# Mutations in a nanobody designed against arsenate reductase

Target, arsenate reductase: MTDNIRIFHNPRCSKSRQTLALIEESGVEPTVIKYLETPPTPEELRDLLTKLDMPARDLLRKGEDAYKENNLSDPQLSDDALIEAMVKFPKLIERPIVAKGDKAIIGRPPERVNTLL

Starting nanobody, numbered sequentially along the chain: EVQLVESGGGLVQPGGSLRLSCAASGYTFSRLYFGWYRQAPGKGREFVAAIYTTGSTDYADSVKGRFTISRDNSKNTVYLQMNSLRAEDTAVYYCAARDAYSNSKGYWGQGTQVTVSS

The predicted pose of the binder on its target:
């Protein structure tokens, strides 16, 4: 099990910046992944969802244009369909995601990251 | 296997209200997403409203502000409150469900007719 902390980071997001700051203030140097530039693969998203203990729908940002444009409100869409949408349109992914070992959290509020530190 | 039974459809005048019910059985109700869909004669089936396991909801633009989806976990029932009904709301209304955590197929009820006519 690795002690490496990864943060799926959006520098334009205040919660993402606040979460990163908390990690750095604790003395940990995380791996920073700018997921909007380097989107996760479908397999990576499935792994993150397992660590987060949540279904794909709970990771979606409903306020994004891609959500409406791709009819993602349809509850008959499969988990795989939602994962593929997040890979194609990474702005859909709720952020920040922080992963350590077999656990992950969403830094909302940012202080939730303290459970991994 | 999920079984879904719709009720509450009928004939109503424009401006009136109806409340549809969808009783669900055969599954853990709290794991299910639910939706209401409708199909008017000669048209495809269209999304109306959804309610997720968190209680979060989505609505089609055509029904926002007039329709409210809700769920009662103690009664294993989903509701669609339809207010300010219009002739264009006339359709067969279907309840649908899907497991939030799997890629299994979705489940559908038989439908209940709503007719808005003077």
């Amino acid at each position: 099990m690795t002690d490496n902390i990864r943060i799926f980071h959006n520098p334009r997001c205040s919660k993402s910046r606040q979460t990163l700051a908390l990690i750095e203030e604790s003395g940990v140097e995380p791996t920073v992944i700018k997921y909007l530039e380097t989107p996760p693969t479908p397999e990576e998203l499935r792994d993150l969802l397992t660590k987060l203990d949540m279904p794909a729908r709970d990771l979606l940002r409903k306020g994004e244009d891609a959500y409406k444009e791709n009819n993602l409100s349809d509850p008959q869409l499969s988990d795989d369909a939602l994962i593929e949408a997040m890979v194609k349109f990474p702005k859909l992914i709720e952020r920040p995601i922080v992963a350590k070992g077999d656990k992950a959290i969403i830094g909302r509020p940012p202080e939730r990251v303290n459970t991994l530190l | 296997e999920v079984q879904l039974v719709e009720s509450g459809g009928g004939l109503v005048q424009p401006g009136g209200s109806l409340r549809l019910s969808c009783a669900a059985s055969g599954y853990t109700f709290s794991r299910l997403y639910f939706g209401w869909y409708r199909q008017a004669p000669g048209k495809g089936r269209e999304f109306v409203a959804a309610i997720y396991t968190t209680g979060s909801t989505d609505y089609a633009d055509s029904v926002k502000g007039r329709f409210t989806i809700s769920r009662d976990n103690s009664k294993n029932t989903v509701y669609l409150q339809m207010n300010s009904l219009r002739a264009e709301d006339t359709a067969v209304y279907y309840c649908a469900a899907r497991d939030a955590y799997s890629n299994s197929k979705g489940y559908w009820g038989q439908g209940t007719q709503v007719t808005v006519s003077s």

All structures and effects described here were predicted by computation, and none was measured in an experiment.

Variant 1. N103I, in CDR3, was predicted to weaken binding relative to the starting design, which served as the reference until a variant improved on it. The asparagine had hydrogen-bonded to the target backbone at D79 and D80, and had also bonded to and rested against the D80 side chain. Isoleucine has no polar group for such bonds, which may have mattered in this background, but the variant could not be placed reliably on the target.

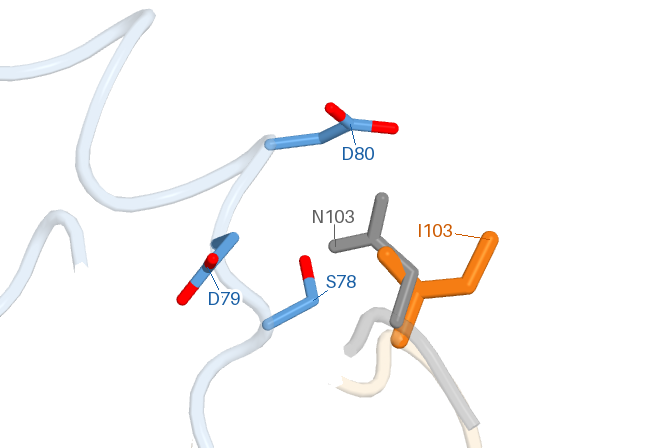
Binder mutation N103I, with the old side chain in gray, the new one in orange, and target residues S78, D79 and D80 in blue. The close-ups each come from a single predicted structure, whose polar contacts are dashed; the description keeps to bonds found in a majority of the models.

Variant 2. A100I, also in CDR3, was disfavored by the calculation. The alanine had only grazed target P55 and D79, and the position of its replacement was uncertain. A bulky, β-branched side chain may have been hard to fit into this part of the loop.

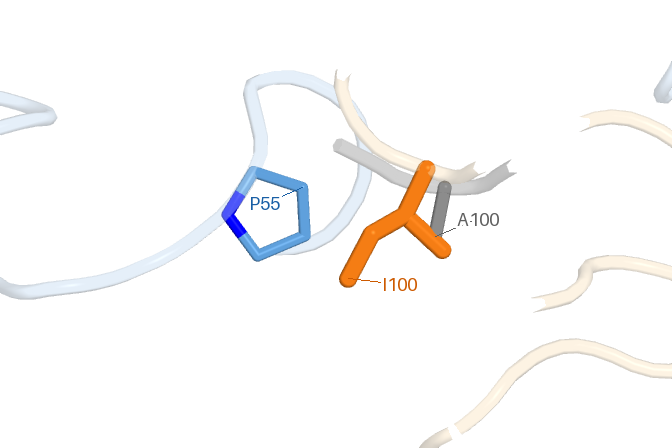
Binder mutation A100I, shown with target P55.

Variant 3. G35A added a methyl group in CDR1, and the nanobody was predicted to bind more weakly. The glycine had made slight contact with target P75. No dependable model of the new complex emerged, so crowding near the proline or within the nanobody was only a possible explanation.

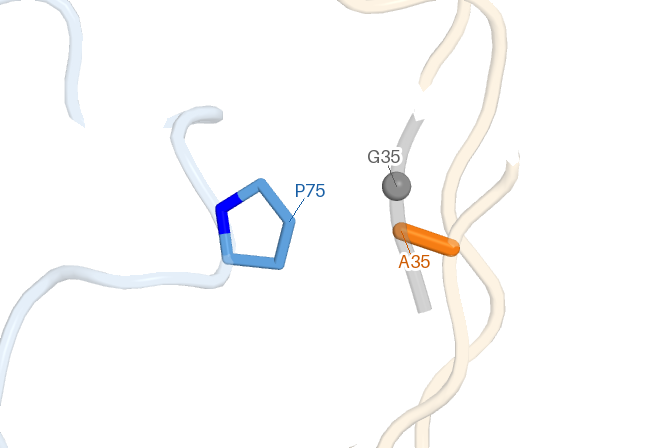
Binder mutation G35A, shown with target P75.

Variant 4. The calculation disfavored G106A, the same substitution in CDR3. This glycine had just brushed target Q76, and the alanine's contacts could not be established. Glycine takes little room and allows backbone angles that are costly for other residues, and either property could have been useful here.

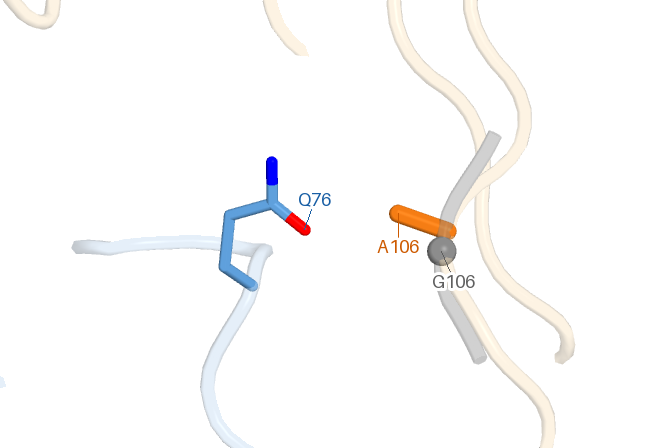
Binder mutation G106A, shown with target Q76.

Variant 5. A100E was predicted to weaken binding. It put a long, acidic side chain where alanine had lightly touched target P55 and D79. Repulsion from D79 or another target aspartate was plausible, although the binding geometry was unresolved. Since isoleucine had also fared poorly, size alone offered a simpler reading.

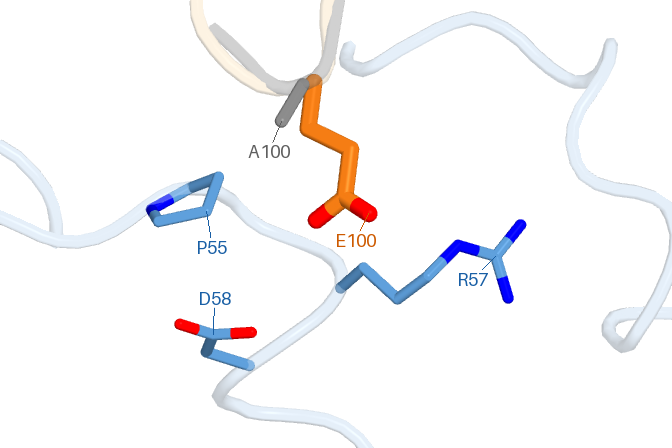
Binder mutation A100E, superimposed on the earlier design's pose, with target P55, R57 and D58.

Variant 6. With Y52N in CDR2, the nanobody was predicted to bind more weakly. The tyrosine had lain against target R57 and P75 and formed hydrogen bonds to R57 and the backbone of S73. The variant gave no trustworthy arrangement to inspect, but the much shorter asparagine probably could not supply the ring's packing surface.

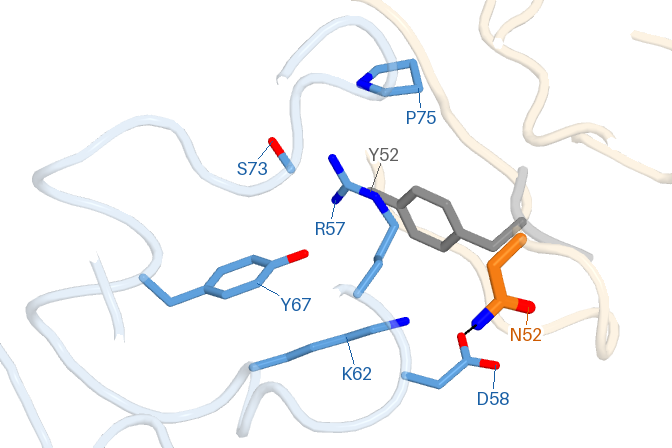
Binder mutation Y52N, shown with target R57, D58, K62, Y67, S73 and P75.

Variant 7. N103G was disfavored by the calculation. Like isoleucine, glycine lacked the amide that had bonded to target D79 and D80, and again the complex was poorly defined. That both a bulky side chain and none at all did worse suggested that the asparagine's contacts were useful in the starting design.

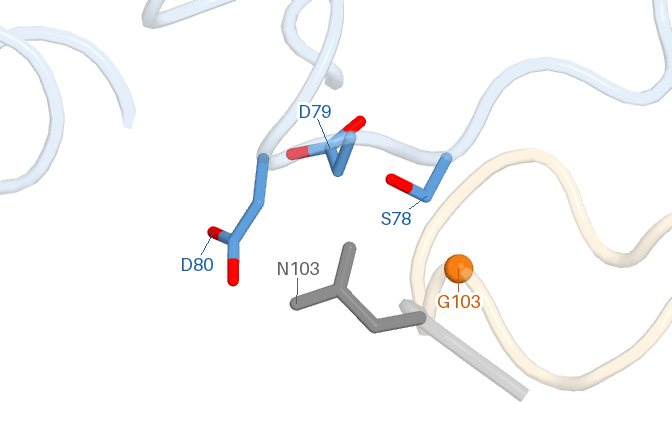
Binder mutation N103G, superimposed on the earlier design's pose, with target S78, D79 and D80.

Variant 8. G106T was predicted to weaken binding. It introduced a branched, polar side chain where glycine had scarcely reached target Q76, and left the docking uncertain. A hydroxyl capable of hydrogen bonding apparently did not make up for the space or flexibility lost.

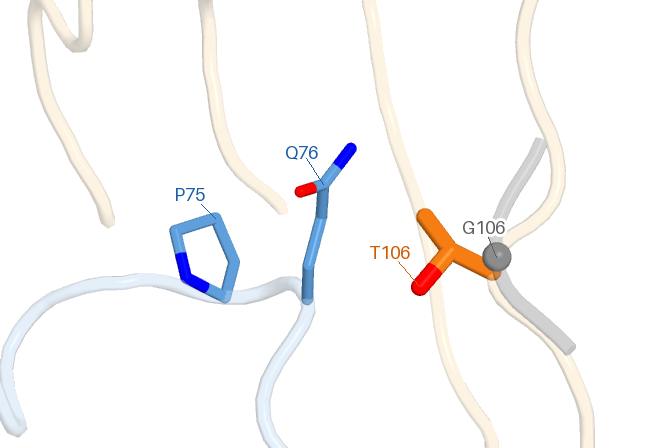
Binder mutation G106T, shown with target P75 and Q76.

Variant 9. The CDR3 double mutant N103L/K105E was predicted to bind more weakly. Leucine removed the amide that had engaged target D79 and D80. Binder K105 had no persistent contact, though reversing its charge could have been unhelpful against an aspartate-rich surface. There was no reliable structure for the variant, and the two effects could not be separated.

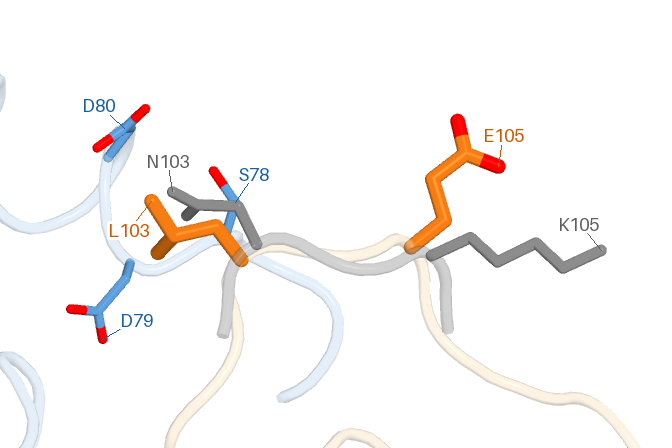
Binder mutations N103L/K105E, superimposed on the earlier design's pose, with target S78, D79 and D80.

Variant 10. The calculation disfavored G106I, leaving the starting design as the reference. What replaced the glycine's faint contact with target Q76 could not be determined. Small, polar and large hydrophobic side chains had now all done worse here, which pointed to a need for glycine itself.

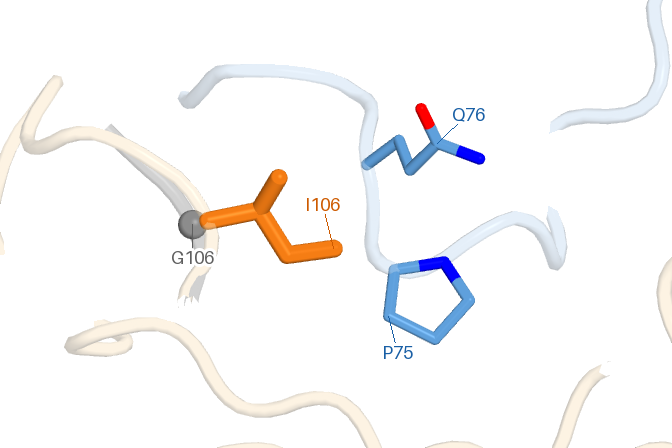
Binder mutation G106I, shown with target P75 and Q76.

Variant 11. Y52F was predicted to strengthen binding greatly and became the reference. Phenylalanine kept the ring against target R57 and P75 while giving up the hydrogen bonds to R57 and the S73 backbone. Elsewhere, binder Y101 gained packing against target M54. Set beside Y52N, this suggested that the ring mattered more than the hydroxyl. A partly buried hydroxyl must repay the cost of shedding water, and in this background it may not have done so, though the contacts did not clearly account for so large a gain.

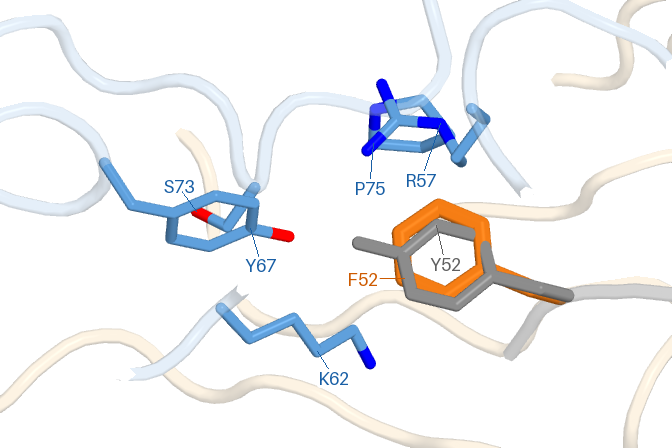
Binder mutation Y52F, shown with target R57, K62, Y67, S73 and P75.

Variant 12. S56D/S102D, in CDR2 and CDR3 respectively, was strongly disfavored and was not kept. Binder S56 had hydrogen-bonded to target K62, while S102 had made marginal contact with target D79. One new carboxylate would thus have faced a lysine and the other an aspartate. The latter looked the likelier problem, but the mutations came together and the nanobody found no convincing placement.

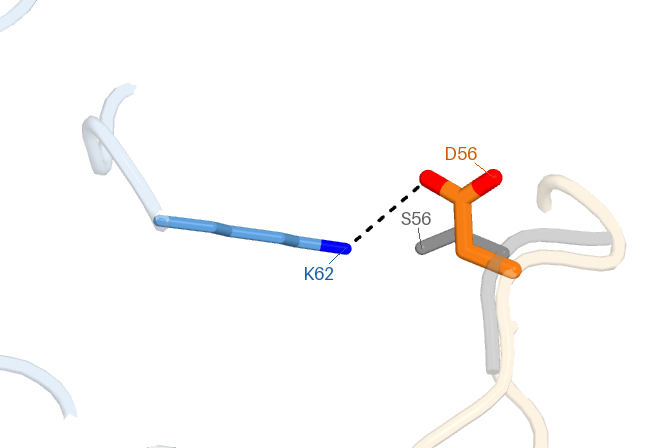
Binder mutation S56D, shown with target K62.

Variant 13. S102D alone was predicted to weaken binding, though less severely than the pair, and was dropped. The aspartate made no lasting target contact where serine had grazed D79. Binder N103 gained packing against target D79 but lost its bond to the D80 backbone, and binder R98 lost contact with target L77. These shifts were consistent with CDR3 adjusting to keep like charges apart.

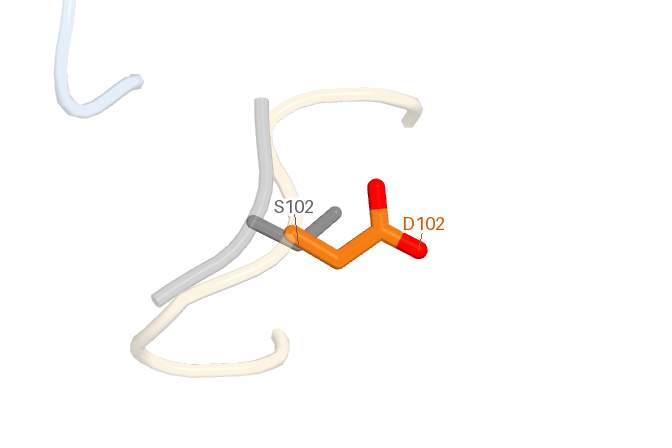
Binder mutation S102D, with no target residue near enough to be drawn.

Variant 14. Y33N/S56D, in CDR1 and CDR2, left predicted binding essentially unchanged, so the reference remained the Y52F design. Binder Y33 had leaned on target R57, whereas asparagine only skimmed R57 and P75. The new D56 formed a salt bridge with target K62 in place of the serine's hydrogen bond, but binder D58 lost its own bridge to that lysine. Binder F52 gained contact with target S73, and Y101 lost contact with target M54. The gains and losses may have roughly cancelled, with the lysine simply trading partners.

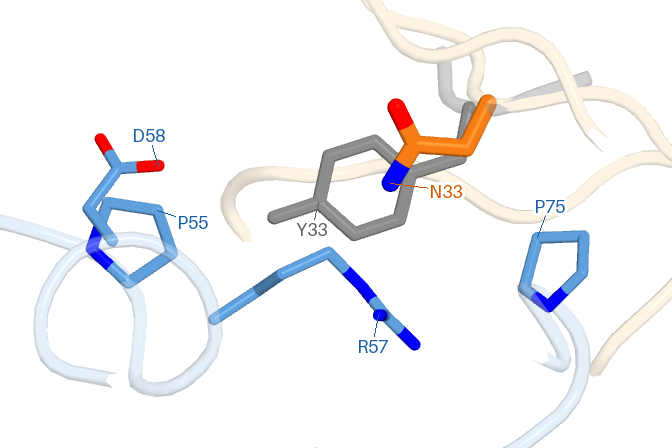
Binder mutation Y33N, shown with target P55, R57, D58 and P75.

Variant 15. Y101H, in CDR3, was disfavored by the calculation and was not retained. Tyrosine had covered both M54 and P55 of the target, while histidine reached only P55. The smaller, more polar ring was probably a poorer match for this nonpolar patch on a target loop.

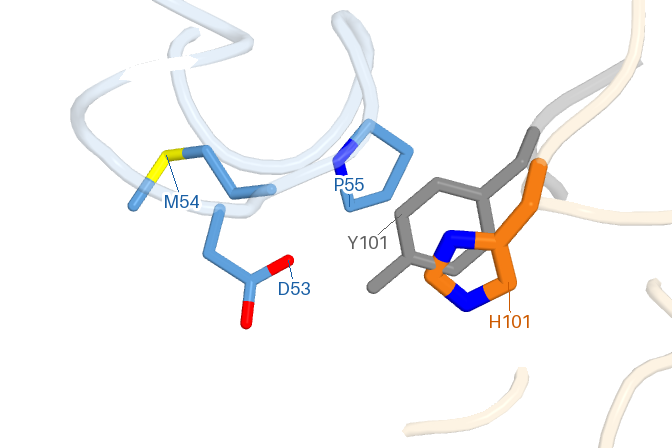
Binder mutation Y101H, shown with target D53, M54 and P55.

Variant 16. The Y33N/N103I variant was predicted to bind more tightly, and both mutations joined Y52F in the reference. N33 again made only glancing contact with target R57 and P75, in place of the tyrosine's packing on R57. I103 gave up the asparagine's bonds to target D79 and D80 without finding a stable contact, and binder R98 lost target L77. These losses did not explain the gain. In the new model, however, binder S102 lay against target S78 and D79 and hydrogen-bonded to D79, so the loop may have settled in a way that made N103 dispensable. Because N103I alone had been disfavored in the starting design and Y33N was never tried alone, neither could be given the credit.

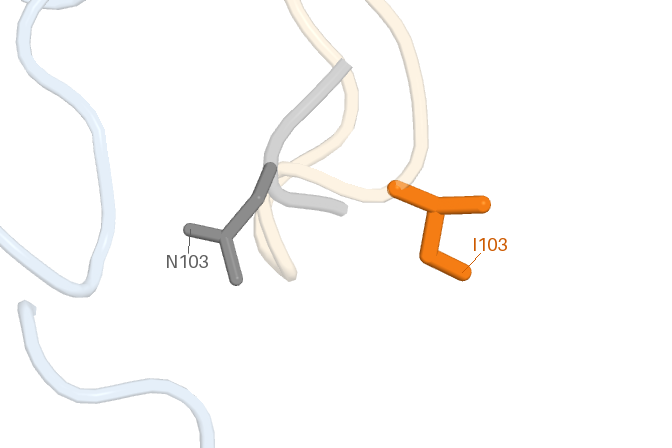
Binder mutation N103I, with the old binder superimposed on the new pose and no target residue near enough to be drawn.

Variant 17. On this new reference, S102D was predicted to weaken binding sharply. The serine had been packed against target S78 and D79, with hydrogen bonds to both the backbone and side chain of D79. Aspartate would have replaced a hydrogen-bond donor with a negative charge beside that helical residue's carboxylate. The variant's geometry was unreliable, but the serine's closer engagement could explain why the penalty exceeded that in variant 13.

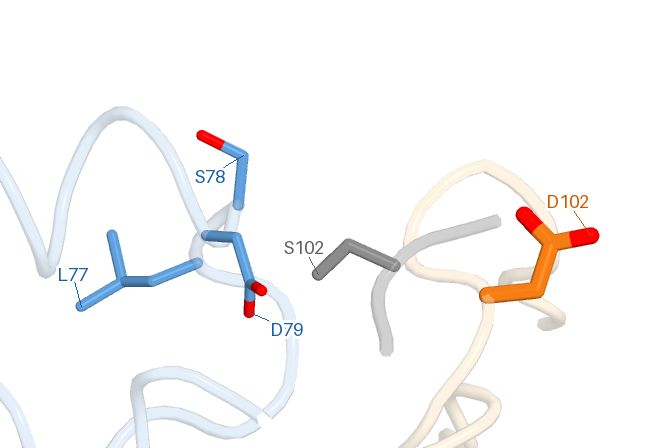
Binder mutation S102D, shown with target L77, S78 and D79.

Variant 18. The reversion F52Y was favored by the calculation and was carried forward. Tyrosine preserved the packing against target R57 and P75 and restored the hydrogen bonds to R57 and the S73 backbone. A close approach of like charges, binder K64 and target K68, disappeared, as did a bond from the backbone of binder A97 to target Q76. The preference in variant 11 had thus reversed once Y33N/N103I was present. Perhaps removing binder Y33, which had also touched R57, let the hydroxyl bond more favorably, but the contacts did not establish this.

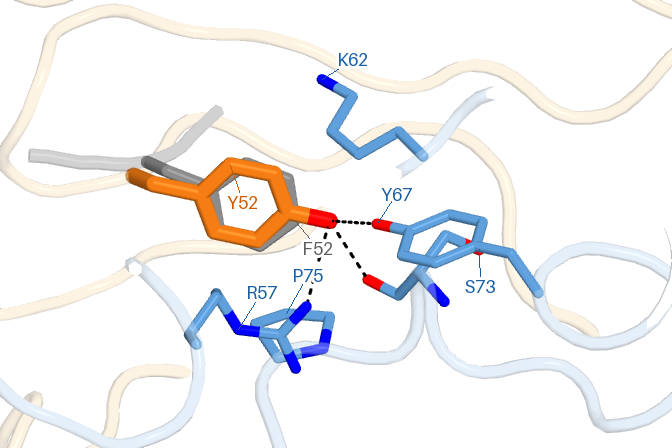
Binder mutation F52Y, shown with target R57, K62, Y67, S73 and P75.

Variant 19. With Y52 restored, S102D was strongly disfavored, and the reference stood. The serine had still rested on target S78 and D79 and bonded to the D79 backbone, whereas the aspartate variant could not be positioned with confidence. Every variant containing S102D had done worse, making repulsion near D79 the most economical interpretation.

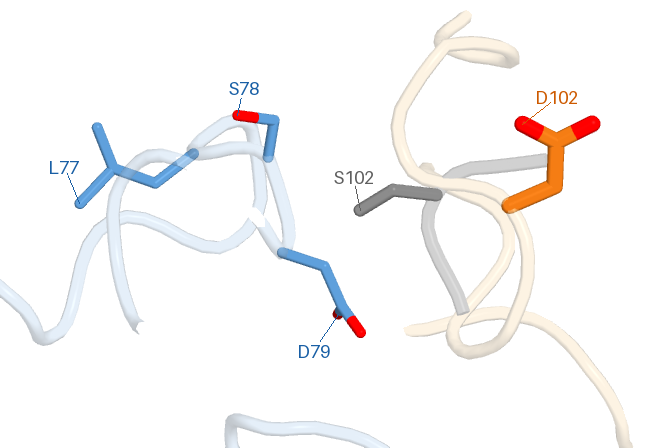
Binder mutation S102D, superimposed on the earlier design's pose, with target L77, S78 and D79.

The best design was variant 18, which differed from the start only by Y33N/N103I. It was predicted to bind far more tightly than the starting nanobody, and its interface was modelled with moderate confidence.

Final nanobody: EVQLVESGGGLVQPGGSLRLSCAASGYTFSRLNFGWYRQAPGKGREFVAAIYTTGSTDYADSVKGRFTISRDNSKNTVYLQMNSLRAEDTAVYYCAARDAYSISKGYWGQGTQVTVSS

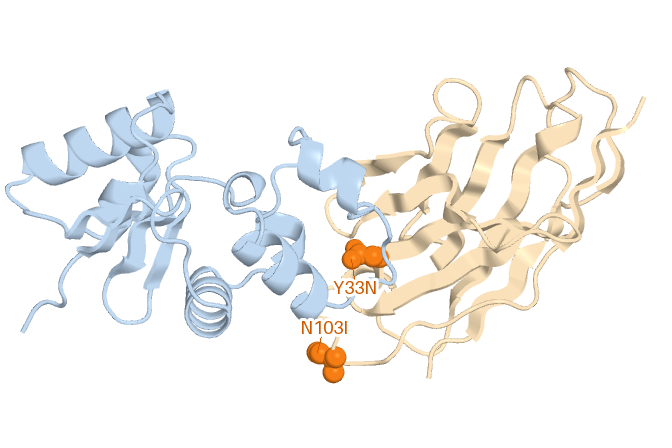
The whole final complex, with the target in pale blue, the binder in pale orange and the side chains that differ from the start as orange spheres.

Taken together, the predictions favored a binder that surrounded the target's S73–S78 loop with aromatic and small side chains. Framework residues Y37 and F47, with A50 and Y52 of CDR2, gathered around target P75, and Y37 also hydrogen-bonded to target D74. Binder Y37, A96, R98 and W108 packed against target Q76. The target's lysines were met by polar and acidic groups: K62 by binder S56, D58 and the T57 backbone, and K68 by binder D61. Most of these positions were never mutated, so the case for them rested on modelled contacts alone.

Among the binder positions that were varied, the calculation favored an aromatic ring at 52 against target R57 and P75, with tyrosine preferred in the final background. It also favored tyrosine over histidine at 101, covering target M54 and P55, and a small, neutral serine at 102 beside target S78 and D79. N33 and I103 were favored as a pair, although neither made substantial contact. The changes to avoid, by these predictions, were added bulk at binder G35, A100 or G106, loss of the ring at 52, replacement of N103 in the starting background, and negative charge in CDR3 near target D79. The reversals at 52 and 103 showed that a predicted preference could depend on the rest of the binder, and was worth revisiting after other positions had changed.